A lysine stands beside a largely hydrophobic patch on the target, a DNA-binding response regulator of the OmpR family from Actinomycetes. The binder is a nanobody, numbered sequentially along its chain. All structures and outcomes here are computed, so each statement about binding is a prediction drawn from a modeled interface.

Target: MAAQRVLVAEDDPDIGLLIDFKLAQAGLDVITVADGAVVLDRARATEPDLFLLDVHLPGRSGLELCADLRQDPITRDKPIMLLSGGAHQWEIDEGLAAGANEYLVKPFSPAKLLEHVQNLLSAP

Starting nanobody: QVQLVQSGGGLVQAGGSLRLSCAASVRGFSEHDMGWYRQAPGKQRELVADIESDGTALYADSGKGRFTISRDNAKNTVYLQMNRLKPEDTAVYYCHAFLPTAHWKLAWGQGTQVTVSS

Co-folded model of the target and the binder:
């Protein structure tokens, strides 16, 4: 059985390892990238089932990546989840308008992240 | 701020056991995920074990079945029990605490050397 694949874009390598560790323990196939500029090329090569994007990334922001992913035929229908410390309603609205399916506002533990990821992967 | 103080490392023969401890000075210790990374010479840092705030323990394949992570919330301390040690377990072990703020960060202990001789 092929594991569902999650691409994680997070520029802090220690946080990226922690997210990878937690998602992989649940049987997900995790691909991590630290630079927003390489996300689309990596997505085409690996065809993830879900994108988990920090809004603040070097190279290309999570918001810009939402637009990129929605324009590409390989990725346009895949679920996108944004992570951000920005909690204002206009920031959340901007993320959803850019094409994200969910916008998760920090603070919360990465332990809670798995539940949100699994819910989004199981949605029709 | 958060301070993590580690103890319990050292030299041990293959097949032996060590228990690492990490005492934390953090408000709301019971709400923090805690864990252990290690780094062997010339290798990348790897996560070994994580214990979530609800007590759920997660293990890397390299230590699964041999390592046990636990927490004592009354003492603000996390433990890593390492059994049946192998020379490849030789590394510096770092305790960490996840800080669930708007800017996710890890707080780190000072590191504890574990050396396993054949």
């Amino acid at each position: 059985m092929a594991a569902q694949r999650v691409l994680v874009a997070e520029d802090d390598p220690d946080i990226g390892l922690l997210i990878d560790f937690k998602l992989a323990q649940a049987g997900l196939d995790v691909i991590t990238v630290a630079d927003g500029a390489v996300v689309l090329d990596r997505a085409r090569a690996t065809e993830p089932d879900l994108f988990l994007l920090d809004v603040h990334l070097p190279g290309r922001s999570g918001l810009e990546l939402c637009a990129d992913l929605r324009q590409d035929p390989i990725t346009r229908d895949k679920p996108i989840m944004l992570l951000s410390g920005g909690a204002h309603q206009w920031e959340i609205d901007e993320g959803l308008a850019a094409g994200a399916n969910e916008y998760l506002v920090k603070p919360f533990s990465p332990a809670k992240l798995l539940e949100h990821v699994q819910n989004l992967l199981s949605a029709p | 701020q958060v301070q993590l103080v580690q103890s319990g490392g050292g030299l041990v023969q293959a097949g032996g056991s060590l228990r690492l401890s990490c005492a934390a000075s953090v408000r709301g210790f019971s709400e923090h995920d805690m864990g252990w990374y290690r780094q062997a010479p010339g290798k990348q840092r790897e996560l070994v074990a994580d214990i979530e705030s609800d007590g759920t323990a997660l293990y890397a394949d390299s230590g699964k079945g041999r390592f046990t992570i636990s927490r004592d919330n009354a003492k603000n301390t996390v433990y890593l029990q390492m059994n049946r040690l192998k020379p490849e377990d030789t590394a510096v072990y770092y305790c960490h605490a996840f800080l669930p703020t708007a800017h996710w960060k890890l707080a780190w202990g000072q590191g504890t050397q574990v050396t396993v001789s054949s």

That lysine is the target's K22. Each candidate makes substitutions in the nanobody and is compared with the running best, initially the starting design.

What comes of F to W at position 98 and K to P at position 105, both in CDR3? F98 rests against target I15, L18, S109 and P110, while K105 grazes I15.

Prediction: A large loss, with no reliable placement on the target. Tryptophan may crowd the site, or proline may distort the loop.

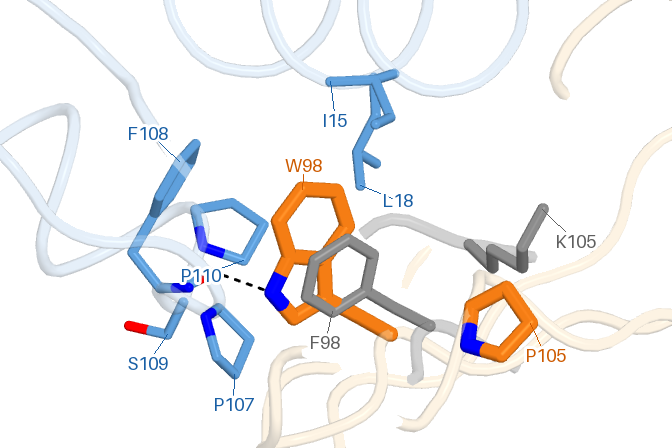
F to W at 98 and K to P at 105 near target I15, L18 and P110, with old side chains gray, new ones orange and target residues blue. Dashes in these pictures mark polar contacts in a single prediction; a bond that most other predictions lack is treated as absent in the text.

How about D to R at position 33 in CDR1 and T to E at position 101 in CDR3? D33 forms a salt bridge with target K22, and T101 brushes K106 and P107.

Prediction: The pair is expected to reduce affinity sharply, and the binding mode becomes uncertain. Arginine would plausibly repel K22, though the glutamate may contribute.

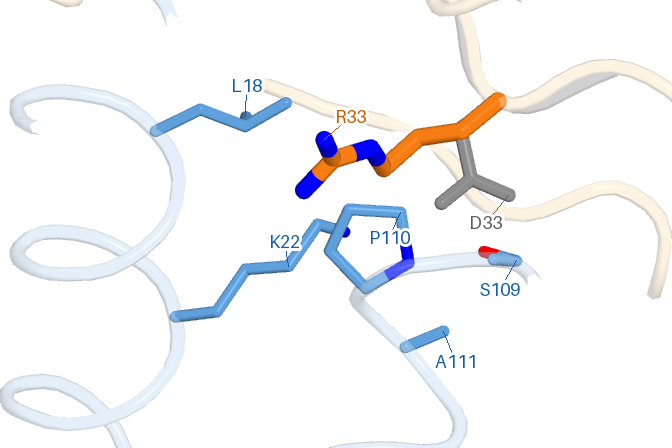
D to R at 33, overlaid on the earlier pose near target L18, K22 and P110.

Suppose D to V at position 33 comes with W to F at position 104? Besides the D33 salt bridge, this involves CDR3's W104, which nestles among target I15, I19, L83, K106, F108 and P110 and hydrogen-bonds to the F108 backbone.

Prediction: Binding is predicted to diminish greatly, and no convincing complex emerges. Neither new side chain can hydrogen-bond, which may hurt at both sites.

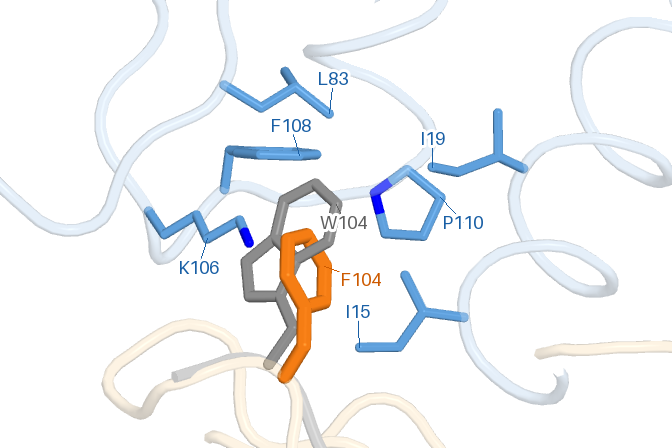
W to F at 104 amid target I15, I19, L83 and F108.

What does W to Q at position 104 do alone, in that same mostly hydrophobic pocket?

Prediction: A large loss. Q104 keeps the bond to the F108 backbone and touches K106 and P107, while binder L58 gains contact with K22. The contacts with I15, I19, L83 and P110 vanish, suggesting that filling the pocket matters beyond the hydrogen bond.

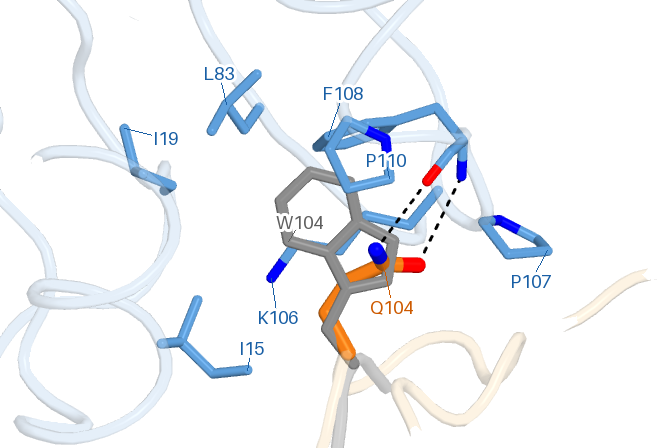
W to Q at 104 with target I15, L83, K106, P107 and F108.

And W to T at position 104 with L to D at position 106? Next to the W104 pocket, CDR3's L106 lies against target D14 and I15.

Prediction: Affinity is expected to fall steeply, with no dependable pose. Threonine probably underfills the pocket, and aspartate would bring negative charge near D14.

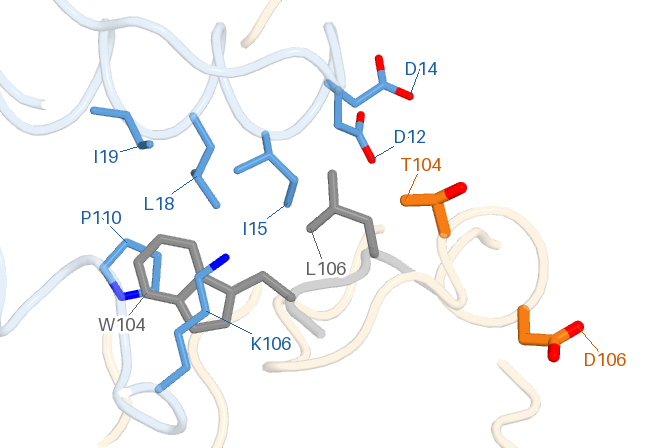
W to T at 104 and L to D at 106, overlaid on the earlier pose near target D14, I15 and I19.

What follows from L to W at position 58, where the CDR2 leucine leans on target F21 and Q25?

Prediction: This is predicted to diminish binding. W58 touches the same residues, but the binder loses the D33 salt bridge to K22, D50's contact with F21 and Y59's backbone hydrogen bond to Q25. The larger ring may nudge its neighbors away.

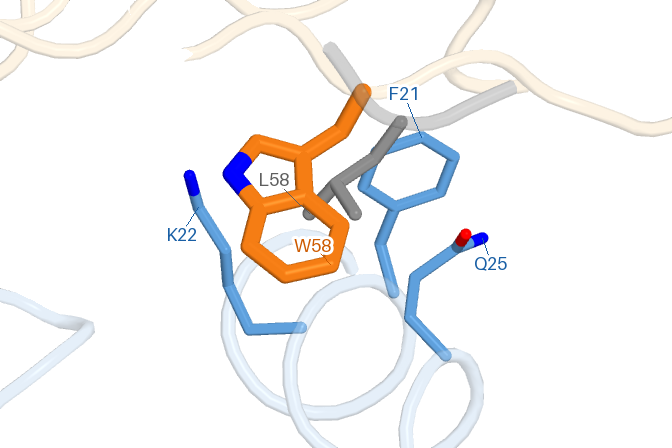
L to W at 58 beside target F21, K22 and Q25.

How do D to N at position 33 and S to E at position 53 fare? D33 pairs with target K22, while S53 in CDR2 has no lasting target contact.

Prediction: A gain, and this candidate becomes the running best. N33 hydrogen-bonds to K22 and meets P110, while E53 just reaches S109. With binder D50 and E52 still pairing with K22, a neutral partner may suffice at 33, but the credit cannot be divided between the substitutions.

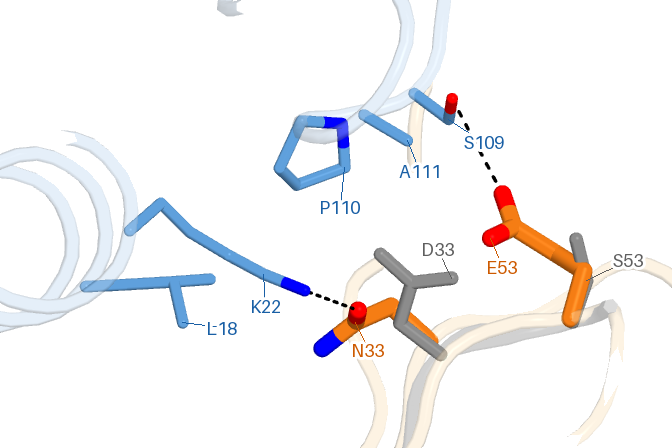
D to N at 33 and S to E at 53 near target K22, S109 and P110.

What about W to Y at position 104 and L to N at position 106? W104 now contacts target I15, L83, K106, L113 and F108, still bonding to the latter's backbone, and L106 covers D14 and I15.

Prediction: The pair is expected to reduce affinity greatly and yields no trustworthy pose. Both substitutions give up hydrophobic surface around I15, a possible cause.

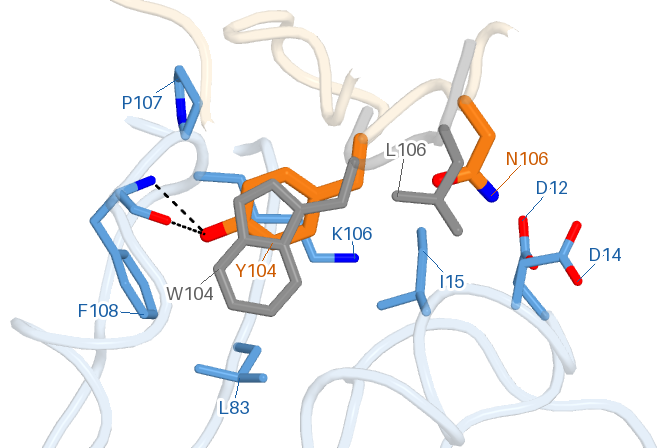
W to Y at 104 and L to N at 106 near target D14, I15, L83 and F108.

Where do E to I at position 52 and L to V at position 106 lead? CDR2's E52 forms a salt bridge with target K22, and L106 touches D14 and I15.

Prediction: To a large loss and an unsettled binding mode. Isoleucine offers K22 no polar partner, and valine may be too short to cover I15.

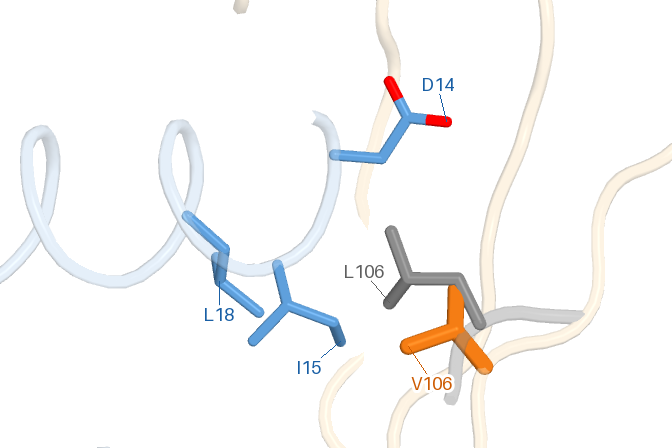
L to V at 106, overlaid on the earlier pose beside target D14, I15 and L18.

What happens with E to Y at position 53 and A to P at position 102? E53 skims target S109, and CDR3's A102 lightly touches G85 and K106.

Prediction: Binding is predicted to drop sharply, without a credible pose. Such light contacts do not explain it, though proline could reshape the loop leading to W104.

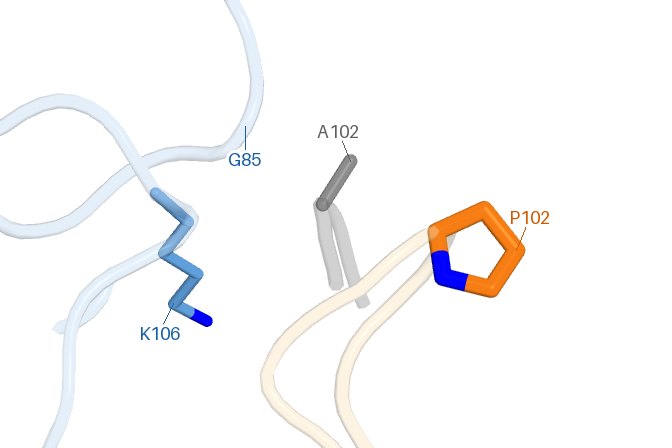
A to P at 102, overlaid on the earlier pose near target G85 and K106.

How does P to L at position 100 play out, where the CDR3 proline only grazes target P107 and F108?

Prediction: It is predicted to boost binding and joins N33 and E53 in the running best. L100 settles against F108, and binder L58 picks up K22. Leucine's longer hydrophobic side chain probably reaches surface that proline leaves uncovered.

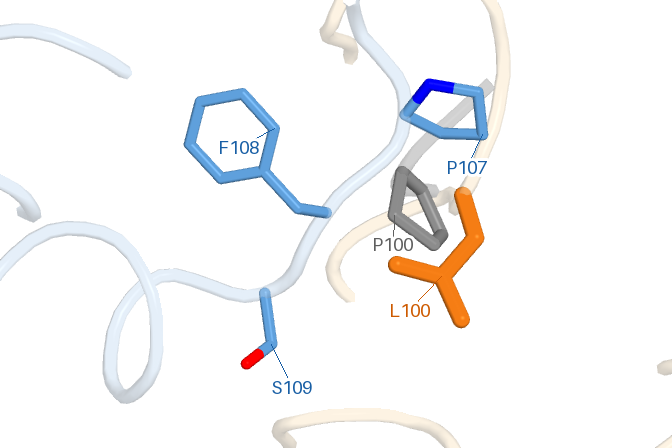
P to L at 100 beside target P107, F108 and S109.

What is the effect of E to D at position 53? In the running best, E53 now hydrogen-bonds to target S109.

Prediction: A large loss, with the complex no longer placed reliably. Aspartate keeps the charge but may fall short of S109. That is at most a partial explanation, since the starting serine makes no lasting contact either.

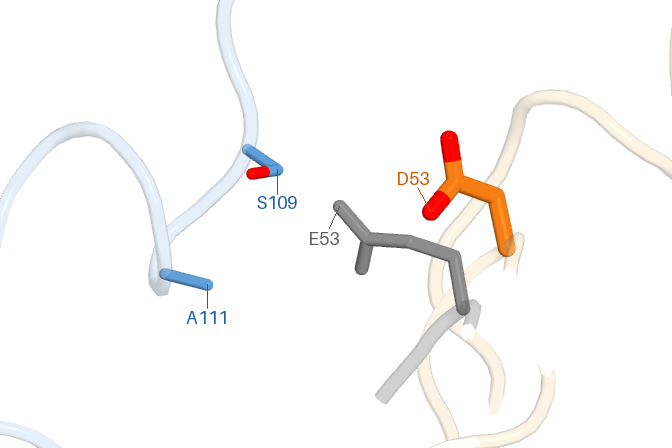
E to D at 53 near target S109 and A111.

And H to L at position 32, a CDR1 residue with no persistent target contact?

Prediction: Affinity is expected to stay about level, and the substitution is not kept. L32 also stays clear of the target, which likely explains the indifference.

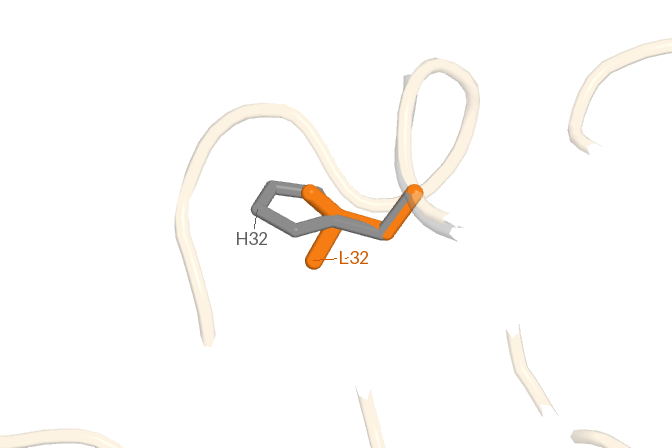
H to L at 32, with no target residue close enough to draw.

What of E to W at position 52 with L to K at position 106, replacing the salt bridge to target K22 and the leucine on D14 and I15?

Prediction: Together they are predicted to diminish binding severely, and no clear pose remains. Tryptophan may crowd K22, while lysine, though it could pair with D14, may suit I15 poorly.

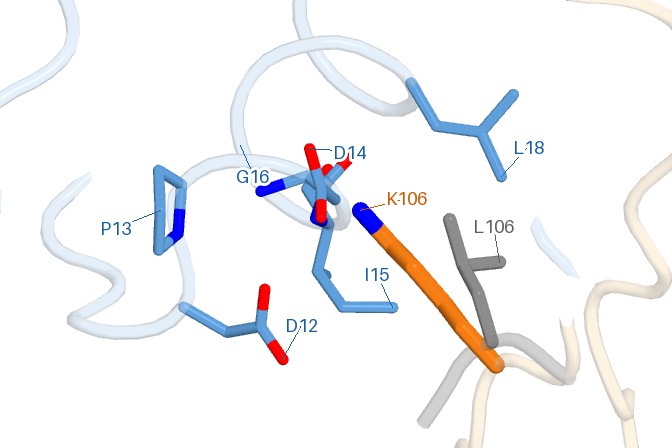
L to K at 106, overlaid on the earlier pose near target D14, I15 and L18.

How does H to L at position 32 fare alongside E to Q at position 52? H32 is off the interface, and E52 pairs with target K22.

Prediction: Essentially no change, so the running best stands. L32 stays out of contact, Q52 hydrogen-bonds to K22 and touches A111, and binder L100 adds P107. A neutral hydrogen bond apparently can stand in for this salt bridge.

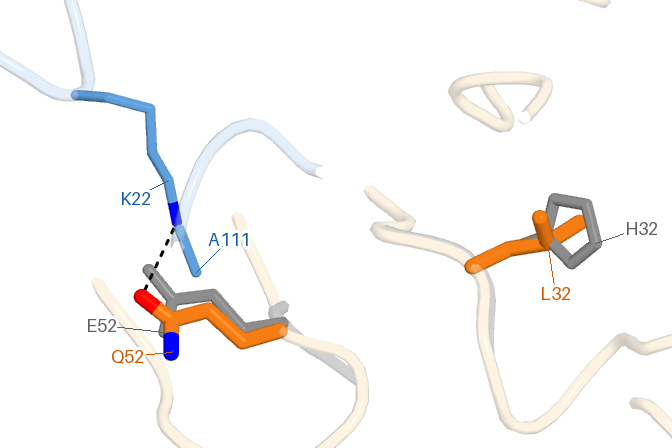
E to Q at 52, made with H to L at 32, near target K22 and A111.

What results from N to M at position 33 and L to M at position 106? N33 hydrogen-bonds to target K22 and touches P110, while L106 sits on D14 and I15.

Prediction: A loss. M33 keeps P110 but drops K22, M106 keeps its partners, and both reach L18. The binder also loses the D50 salt bridge to K22, the E53 bond to S109 and L100's contact with F108, which seems to outweigh the added packing.

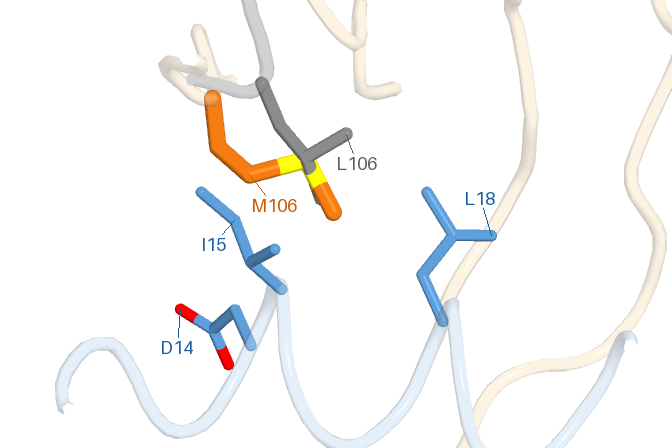
L to M at 106 beside target D14, I15 and L18.

The overall best carries D to N at position 33, S to E at position 53 and P to L at position 100. It is expected to bind better than the start, and its modeled interface is moderately confident.

Final nanobody: QVQLVQSGGGLVQAGGSLRLSCAASVRGFSEHNMGWYRQAPGKQRELVADIEEDGTALYADSGKGRFTISRDNAKNTVYLQMNRLKPEDTAVYYCHAFLLTAHWKLAWGQGTQVTVSS

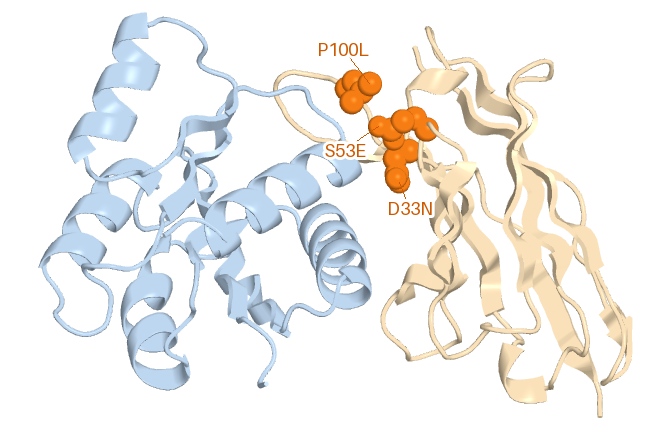
The final complex, with the target pale blue, the binder pale orange and side chains that differ from the start as orange spheres.

So what does this target want from a binder? The predictions favor tryptophan at 104, filling the pocket by target I15, I19 and L83 and bonding to the F108 backbone. Binder F98, L100 and L106 surround it with hydrophobic contacts, though 98 and 106 are only ever varied alongside other positions. Target K22 appears to want polar partners: N33, D50, and E or Q at 52. Glutamate suits 53, within reach of S109, and leucine suits 58, against F21. The untested framework residues Y37, R45 and W108 meet target D14, while L47 covers L18 and F21.

The predictions argue against a smaller residue at 104, tryptophan at 58 and aspartate at 53. On the weaker evidence of paired substitutions, they also disfavor positive or hydrophobic side chains facing K22 from 33 or 52, and new prolines in CDR3.